The target was PsbP protein from Flavobacterium, possibly a single domain of it: MKNSLSILFLFLSLSSFGQISEQKIFNGSTYQITYPIEWKLDESGRNRTEFYLFHSPTVGKFGNNINLMIQNLEGMNLNLDSYTELSQRQIETNGKLLSTVRKSKNGLEFHEIIFESNYNSIEIRYLQQYYLKNSKAYILTFTAIKNEYDNIVPKAKEIFETFILN

The starting binder was a nanobody (VHH), numbered sequentially along its chain: QVQLQESGGGLVQAGGSLRLSCAGSGRGIIILLMAWFRQAPGKEREFVSSIRFIDGATVYRDSVKGRFTIARDNAANAVYLQMNSLKPEDTAVYYCAAELLQQLPPYWGQGTQVTVSS

Computed backbone of the complex, before any changes:
Amino acid sequence: MKNSLSILFLFLSLSSFGQISEQKIFNGSTYQITYPIEWKLDESGRNRTEFYLFHSPTVGKFGNNINLMIQNLEGMNLNLDSYTELSQRQIETNGKLLSTVRKSKNGLEFHEIIFESNYNSIEIRYLQQYYLKNSKAYILTFTAIKNEYDNIVPKAKEIFETFILN
Amino acid sequence: QVQLQESGGGLVQAGGSLRLSCAGSGRGIIILLMAWFRQAPGKEREFVSSIRFIDGATVYRDSVKGRFTIARDNAANAVYLQMNSLKPEDTAVYYCAAELLQQLPPYWGQGTQVTVSS
């Protein structure tokens, strides 16, 4: 009786995660991210990204996506506060800042920003998270056409929650 | 976010010189690094040189050290590549790239053709 209940709890745990959709794990040298198979991985290094995860093409040439960039900050003496302040100034000059908030996940502090800008006459909304570690900025970005953002961002946030920095 | 425009390519005889320029347009951008890449027909795009805007630190591909010099103009958001002692193997389309603080993926220029005849 006890062993049967223990097995059931284990199966329910695994089934709950796996039943949402089929998931894939992408491992970098210093990070990991988990994503639903519906998102298409591009690990080519294009545009100096670690990866893109494309949700779907929507206007032909532009694809709503999640991407990760790692930025070398050696010699700049930046911490999360000062990095975020400089980034916010750049965003405010070139776009529209919508939200800025400090968060923590599994003991790791990060900063989250939502902003908009125009790209080739298309309004784009961005959700970014900044993680600083070992003189590097890890910048996780969800990029979407403005009027599609609200429909996709709940799924993008679920993917962001899986991001692990080693 | 930033638009990059390369110029200064052309046809030159081996042993000659060219100066490539790349300017980024955009207000209030913070450039961390600008770089040159090149791609010859049928080959992968390869790194040529980079310069960090904060301190002027440079990196060069070994095959161009001593022949190429990268320089920056922070006020103009621009980078220059002085290419001396050109060789036929330097023939390629040269691309400019910039890395900004706050991480949208870096923008590439359209490229400028450099052809070195023997």

All structures and effects described here were predicted by a model rather than measured, and real binding may differ.

The first mutant carried P105->Y in the binder's CDR3, where proline had made no steady contact with the target. The replacement was predicted to boost binding, and this mutant became the parent, the design on which further replacements were made and against which they were compared. The tyrosine packed against target F62, Y119, Y126 and T143, and the backbone of binder Q102 gained a hydrogen bond to target Q71. The large ring probably reached surface that proline had left uncovered.

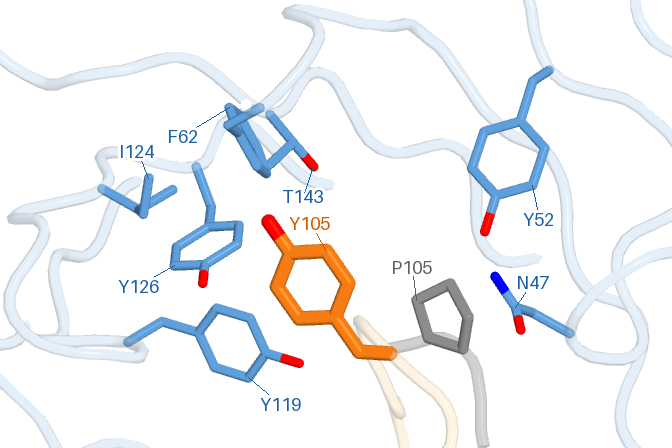
P105->Y is shown with target N47, Y52, F62, Y119, I124, Y126 and T143, with the old side chain in gray, the new one in orange and target residues in blue. Dashes in these pictures mark polar contacts in a single prediction; the text counts only contacts that most of the models share.

In CDR1, I29->S replaced an isoleucine that only grazed target Q90 and N94. Predicted binding was stronger, and the replacement was kept. Serine formed a hydrogen bond to target N94, suggesting that a small polar group suited this polar stretch of helix better than a branched hydrocarbon. Elsewhere, binder E44 gained a salt bridge with target R46, and binder F47 settled against target R48.

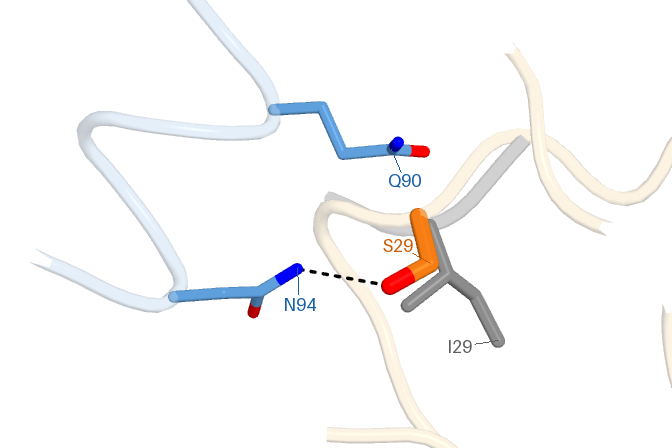
I29->S is shown with target Q90 and N94.

R52->H in CDR2 was combined with Q102->L in CDR3. The arginine had hydrogen-bonded to the backbone of target N72 and E74, while the glutamine had lain against target Y83, S87, I91 and Y130 and hydrogen-bonded to Q128. The predicted effect was strongly negative, and the parent was retained. The mutant could not be placed on the target with confidence. Histidine may have been too short to reach the target backbone, but the effects of the two replacements could not be separated.

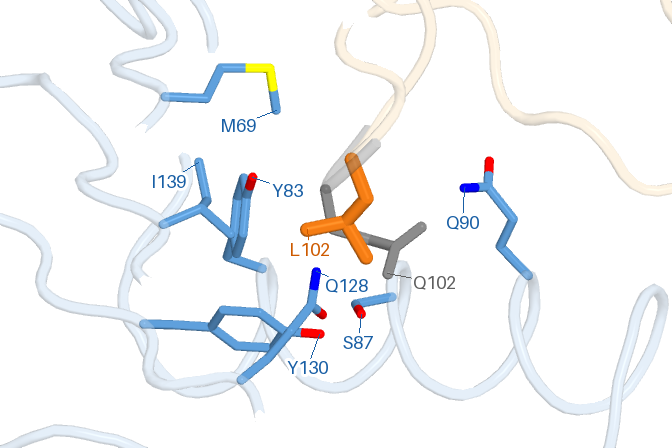
Q102->L is shown with target M69, Y83, S87, Q90, Q128, Y130 and I139.

Q102->G and L104->G removed two CDR3 side chains together. Besides its side-chain contacts, binder Q102 had made backbone hydrogen bonds to target Q71, Y83 and Q128, and binder L104 had rested on target N47, T49 and M69. The pair was predicted to boost binding, and both glycines were carried forward. G102 preserved the backbone bonds, whereas G104 only brushed target M69. Binder L101 gained contact with target S87, and binder Y105 with target M69. Less bulk may have let the loop settle more closely, although neither glycine could be credited alone.

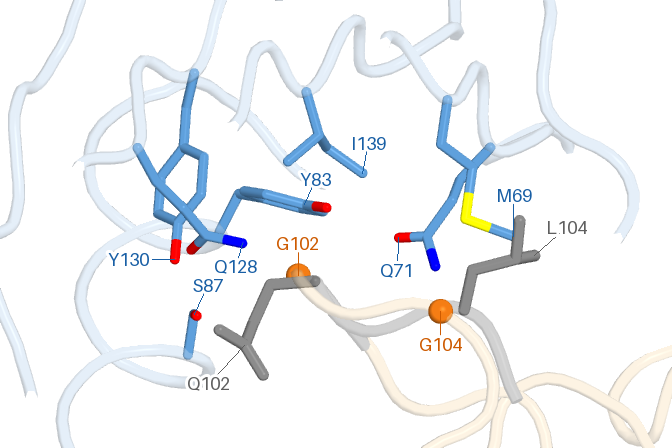
Q102->G and L104->G are shown with target M69, Q71, Y83, S87, Q128, Y130 and I139.

R52->M exchanged the CDR2 arginine that bonded to the backbone of target N72 and E74. Predicted binding was much weaker, and the mutant was set aside. Methionine made only glancing contact with target N72, and the bond between binder S29 and target N94 also disappeared. Although long and flexible, the methionine side chain cannot donate hydrogen bonds to backbone carbonyls, which was the likely cost.

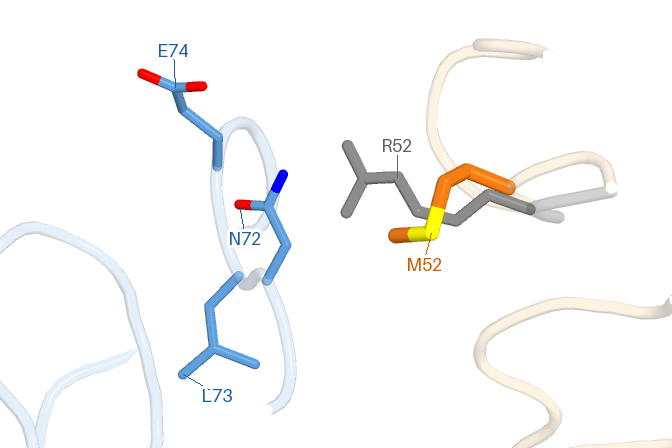
R52->M is shown with target N72, L73 and E74.

Another CDR3 mutant paired L101->T with G104->V. The leucine had packed against target Y83, L86 and S87, and the glycine had scarcely reached target M69. Together they were predicted to diminish binding greatly, so neither was kept. Threonine retained contact with target Y83 and L86 but not S87, valine packed against target M69, and binder S29 lost its bond to target N94. Poorer hydrophobic filling at 101, reduced backbone freedom at 104, or both could have been responsible.

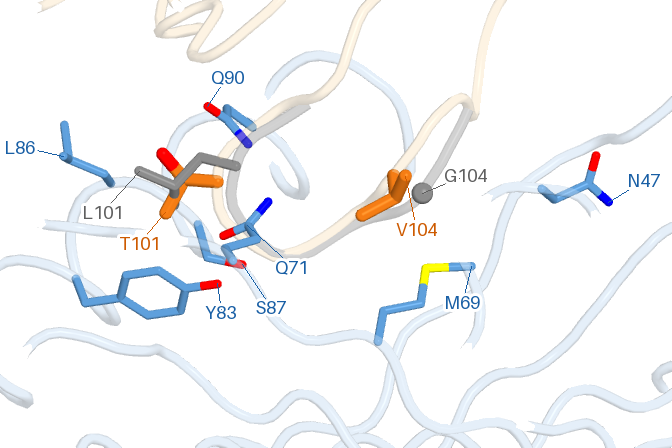
L101->T and G104->V are shown with target N47, M69, Q71, Y83, L86, S87 and Q90.

L101->F put an aromatic ring in place of the same leucine, beside target Y83, L86 and S87. The predicted effect was negative, and leucine stayed. Phenylalanine reached target L73, M76 and L78 as well as Y83 and L86, but left S87, and binder I30 lost its contact with target L86. The ring thus touched more of the target, but perhaps crowded the neighboring CDR1 packing.

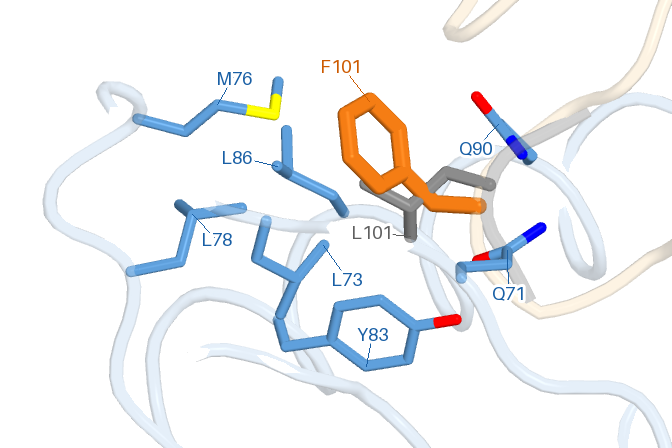
L101->F is shown with target Q71, L73, M76, L78, Y83, L86 and Q90.

E99->T and G104->P were introduced together in CDR3. The glutamate had lain against target M69 and hydrogen-bonded to Q71, while the glycine had only skimmed M69. Predicted binding was far weaker, leaving the parent unchanged. The binder shifted on the target, with threonine against target M76 and proline against target R48. Binder L32 lost its packing with target Q71 and M76, and binder S29 its bond to target N94. Either losing the glutamate's bond or stiffening the loop with proline might have caused the shift.

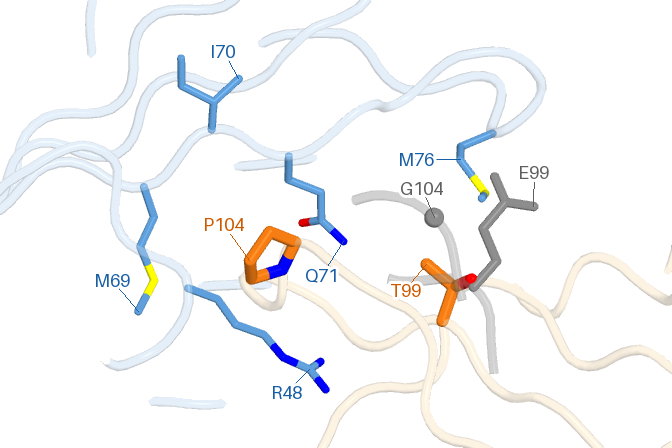
E99->T and G104->P are shown with target R48, M69, I70, Q71 and M76, with the old binder laid onto the new pose.

R27->T shortened a CDR1 residue that made only marginal contact with target T93 and N94. The replacement was predicted to diminish binding sharply and was dropped. Threonine barely reached target T93. Farther away, binder F47, L100 and Y105 lost contact with target R48, Q90 and M69, respectively, while binder L33 and E99 engaged R48. The sparse contacts at position 27 did not explain so large an effect.

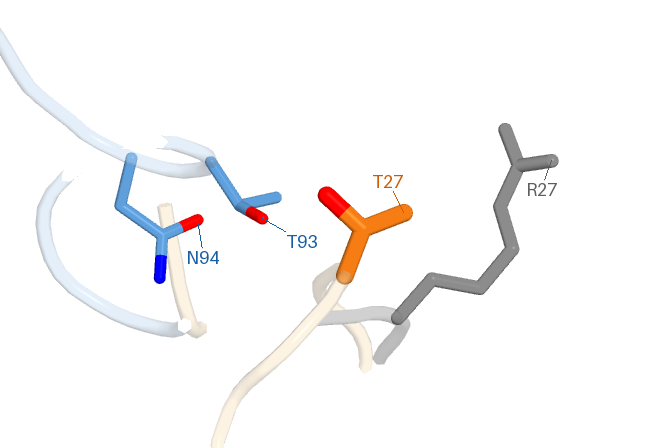
R27->T is shown with target T93 and N94.

E99->T was then made alone, replacing the glutamate that touched target M69 and bonded to Q71. The predicted effect was strongly negative, and the parent stood. The binder again shifted, placing threonine on target M76 and breaking the same contacts of binder S29 and L32. This replacement was therefore sufficient for a large predicted loss without proline at 104. Threonine was probably too short to maintain the bond to target Q71.

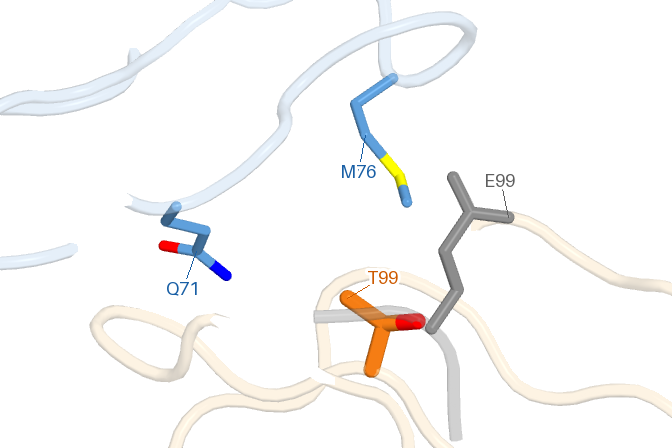
E99->T is shown with target Q71 and M76, with the old binder laid onto the new pose.

S29->I restored the starting CDR1 residue, and E99->Q removed a CDR3 charge in the same mutant. In the parent, these positions had hydrogen-bonded to target N94 and Q71, respectively. Predicted binding was weaker, and the pair was not adopted. Isoleucine only grazed target Q90 and N94, and glutamine lay against target M69 and Q71 without the hydrogen bond. Binder E44 and F47 lost their contacts with target R46 and R48. Because serine had earlier outperformed isoleucine, the reversion may have accounted for the loss, leaving the effect of glutamine uncertain.

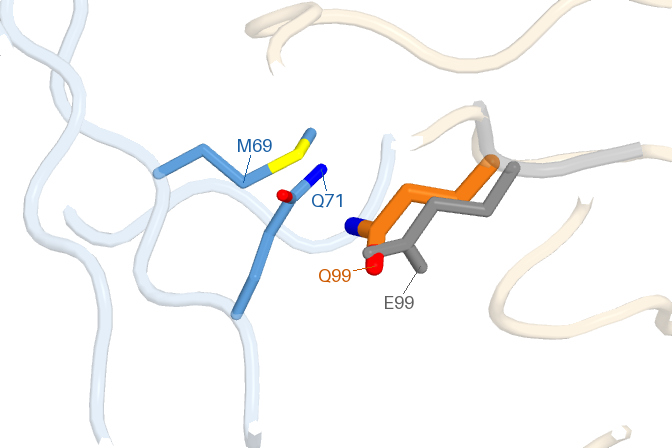
E99->Q is shown with target M69 and Q71.

L101->Y replaced the CDR3 leucine that sat against target Y83, L86 and S87 and bonded through its backbone to Q90. Predicted binding was much weaker, and the parent was kept. No reliable arrangement of the complex emerged. Given the phenylalanine result, the ring was plausibly too bulky, and its hydroxyl may have added the cost of burying a polar group in a largely hydrophobic site.

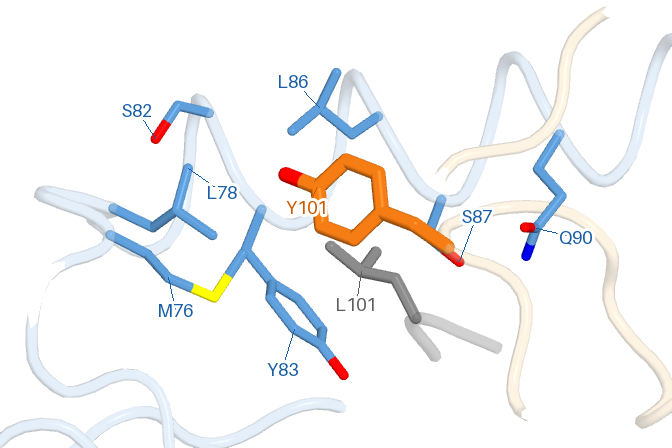
L101->Y is shown with target M76, L78, S82, Y83, L86, S87 and Q90, with the mutant laid onto the parent's pose.

S29->D placed a carboxylate where the CDR1 serine had hydrogen-bonded to target N94. It was predicted to diminish binding, so serine remained. Aspartate still bonded to target N94, and binder E99 gained a salt bridge with target R48, so the contacts offered no clear explanation. One possibility was that partly shielding a charge from water cost more than shielding a neutral hydroxyl.

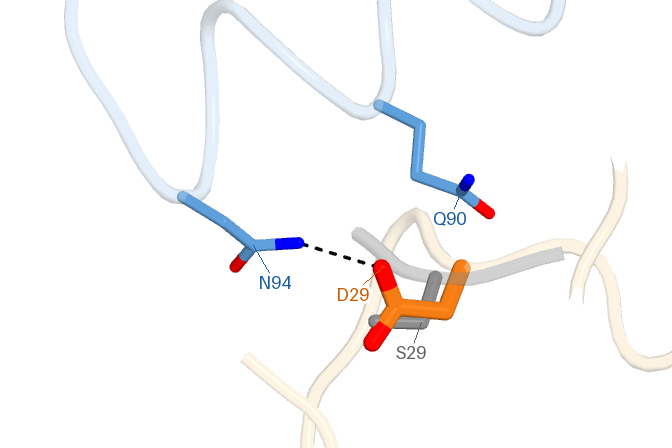
S29->D is shown with target Q90 and N94.

Y105->N replaced the CDR3 tyrosine, which in this parent lay against target N47, R48 and M69 rather than its earlier partners. The predicted effect was large and negative, and the mutant was discarded. Asparagine made only a faint contact with target Y52, and binder S29 and F47 lost their contacts with target N94 and R48. The small amide probably could not replace the broad packing surface of the ring.

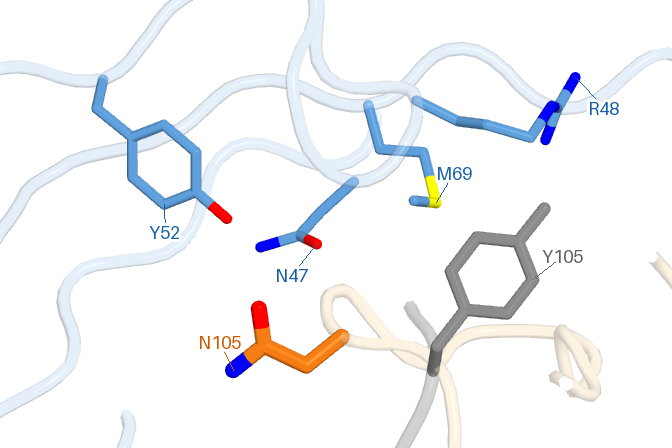
Y105->N is shown with target N47, R48, Y52 and M69.

L101->R and Y105->M changed both the leucine packed against target Y83, L86 and S87 and the tyrosine packed against target N47, R48 and M69. Predicted binding was far weaker, and neither was carried forward. The model gave no dependable placement for this mutant. A charge in the leucine's hydrophobic site and the loss of the aromatic ring were both plausible causes, and neither was isolated.

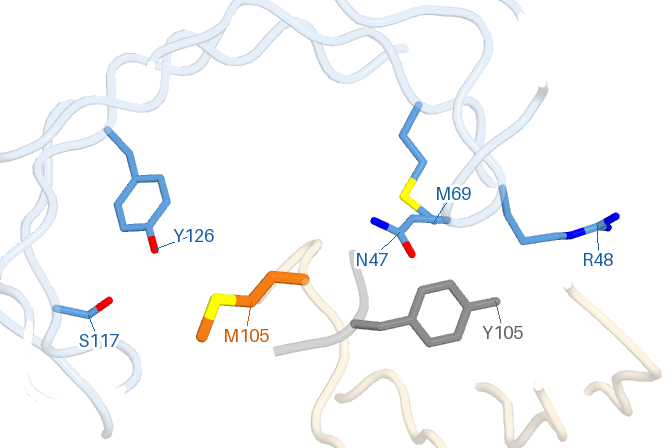
Y105->M is shown with target N47, R48, M69, S117 and Y126, with the mutant laid onto the parent's pose.

I30->D altered a CDR1 isoleucine that rested on target L86 and made a backbone hydrogen bond to Q90. The replacement was predicted to diminish binding severely and was not retained. The binder's position became too uncertain for contacts to be assigned. Aspartate presumably removed hydrophobic packing and brought a charge next to the nonpolar side chain of target L86.

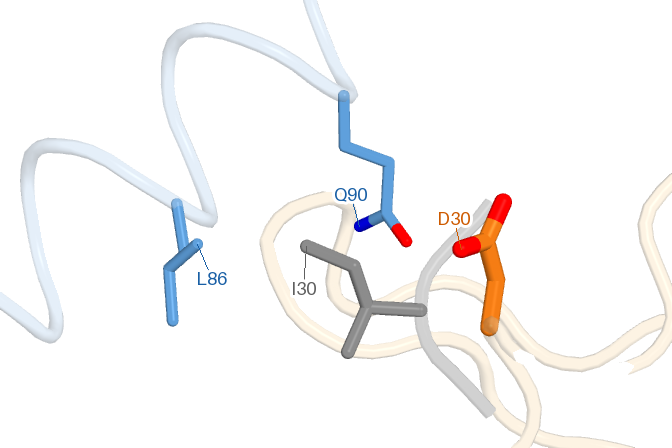
I30->D is shown with target L86 and Q90, with the mutant laid onto the parent's pose.

The best design overall combined I29->S, Q102->G, L104->G and P105->Y. Its predicted binding was much stronger than that of the starting nanobody, and its interface was modelled with confidence. Its sequence was: QVQLQESGGGLVQAGGSLRLSCAGSGRGSIILLMAWFRQAPGKEREFVSSIRFIDGATVYRDSVKGRFTIARDNAANAVYLQMNSLKPEDTAVYYCAAELLGQGYPYWGQGTQVTVSS

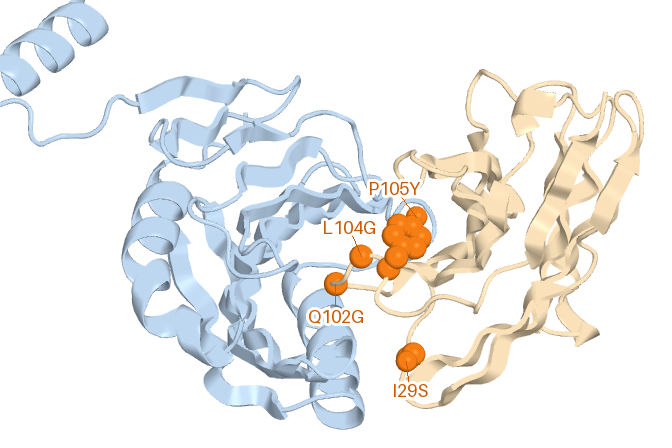
The whole final complex is shown with the target in pale blue, the binder in pale orange and the side chains that differ from the start as orange spheres.

Taken together, the predictions favored a binder that met the target helix around Y83 and L86 with medium-sized aliphatic side chains, I30 and L101, and covered target N47, R48 and M69 with an aromatic ring at 105. Glycines at binder positions 102 and 104 were favored as a pair, in a loop whose backbone hydrogen-bonded to target Q71, Y83, Q90 and Q128. Around this core, the preferred polar side chains were a small neutral serine at 29 for target N94, a long hydrogen-bond donor, arginine, at 52 for the backbone of target N72 and E74, and glutamate at 99 for target Q71. Binder R27 was also preferred to threonine, for unclear reasons.

The predictions argued against aromatic bulk at binder position 101, negative charge at 29 or 30, a nonpolar side chain at 52, and short polar side chains at 99 or 105.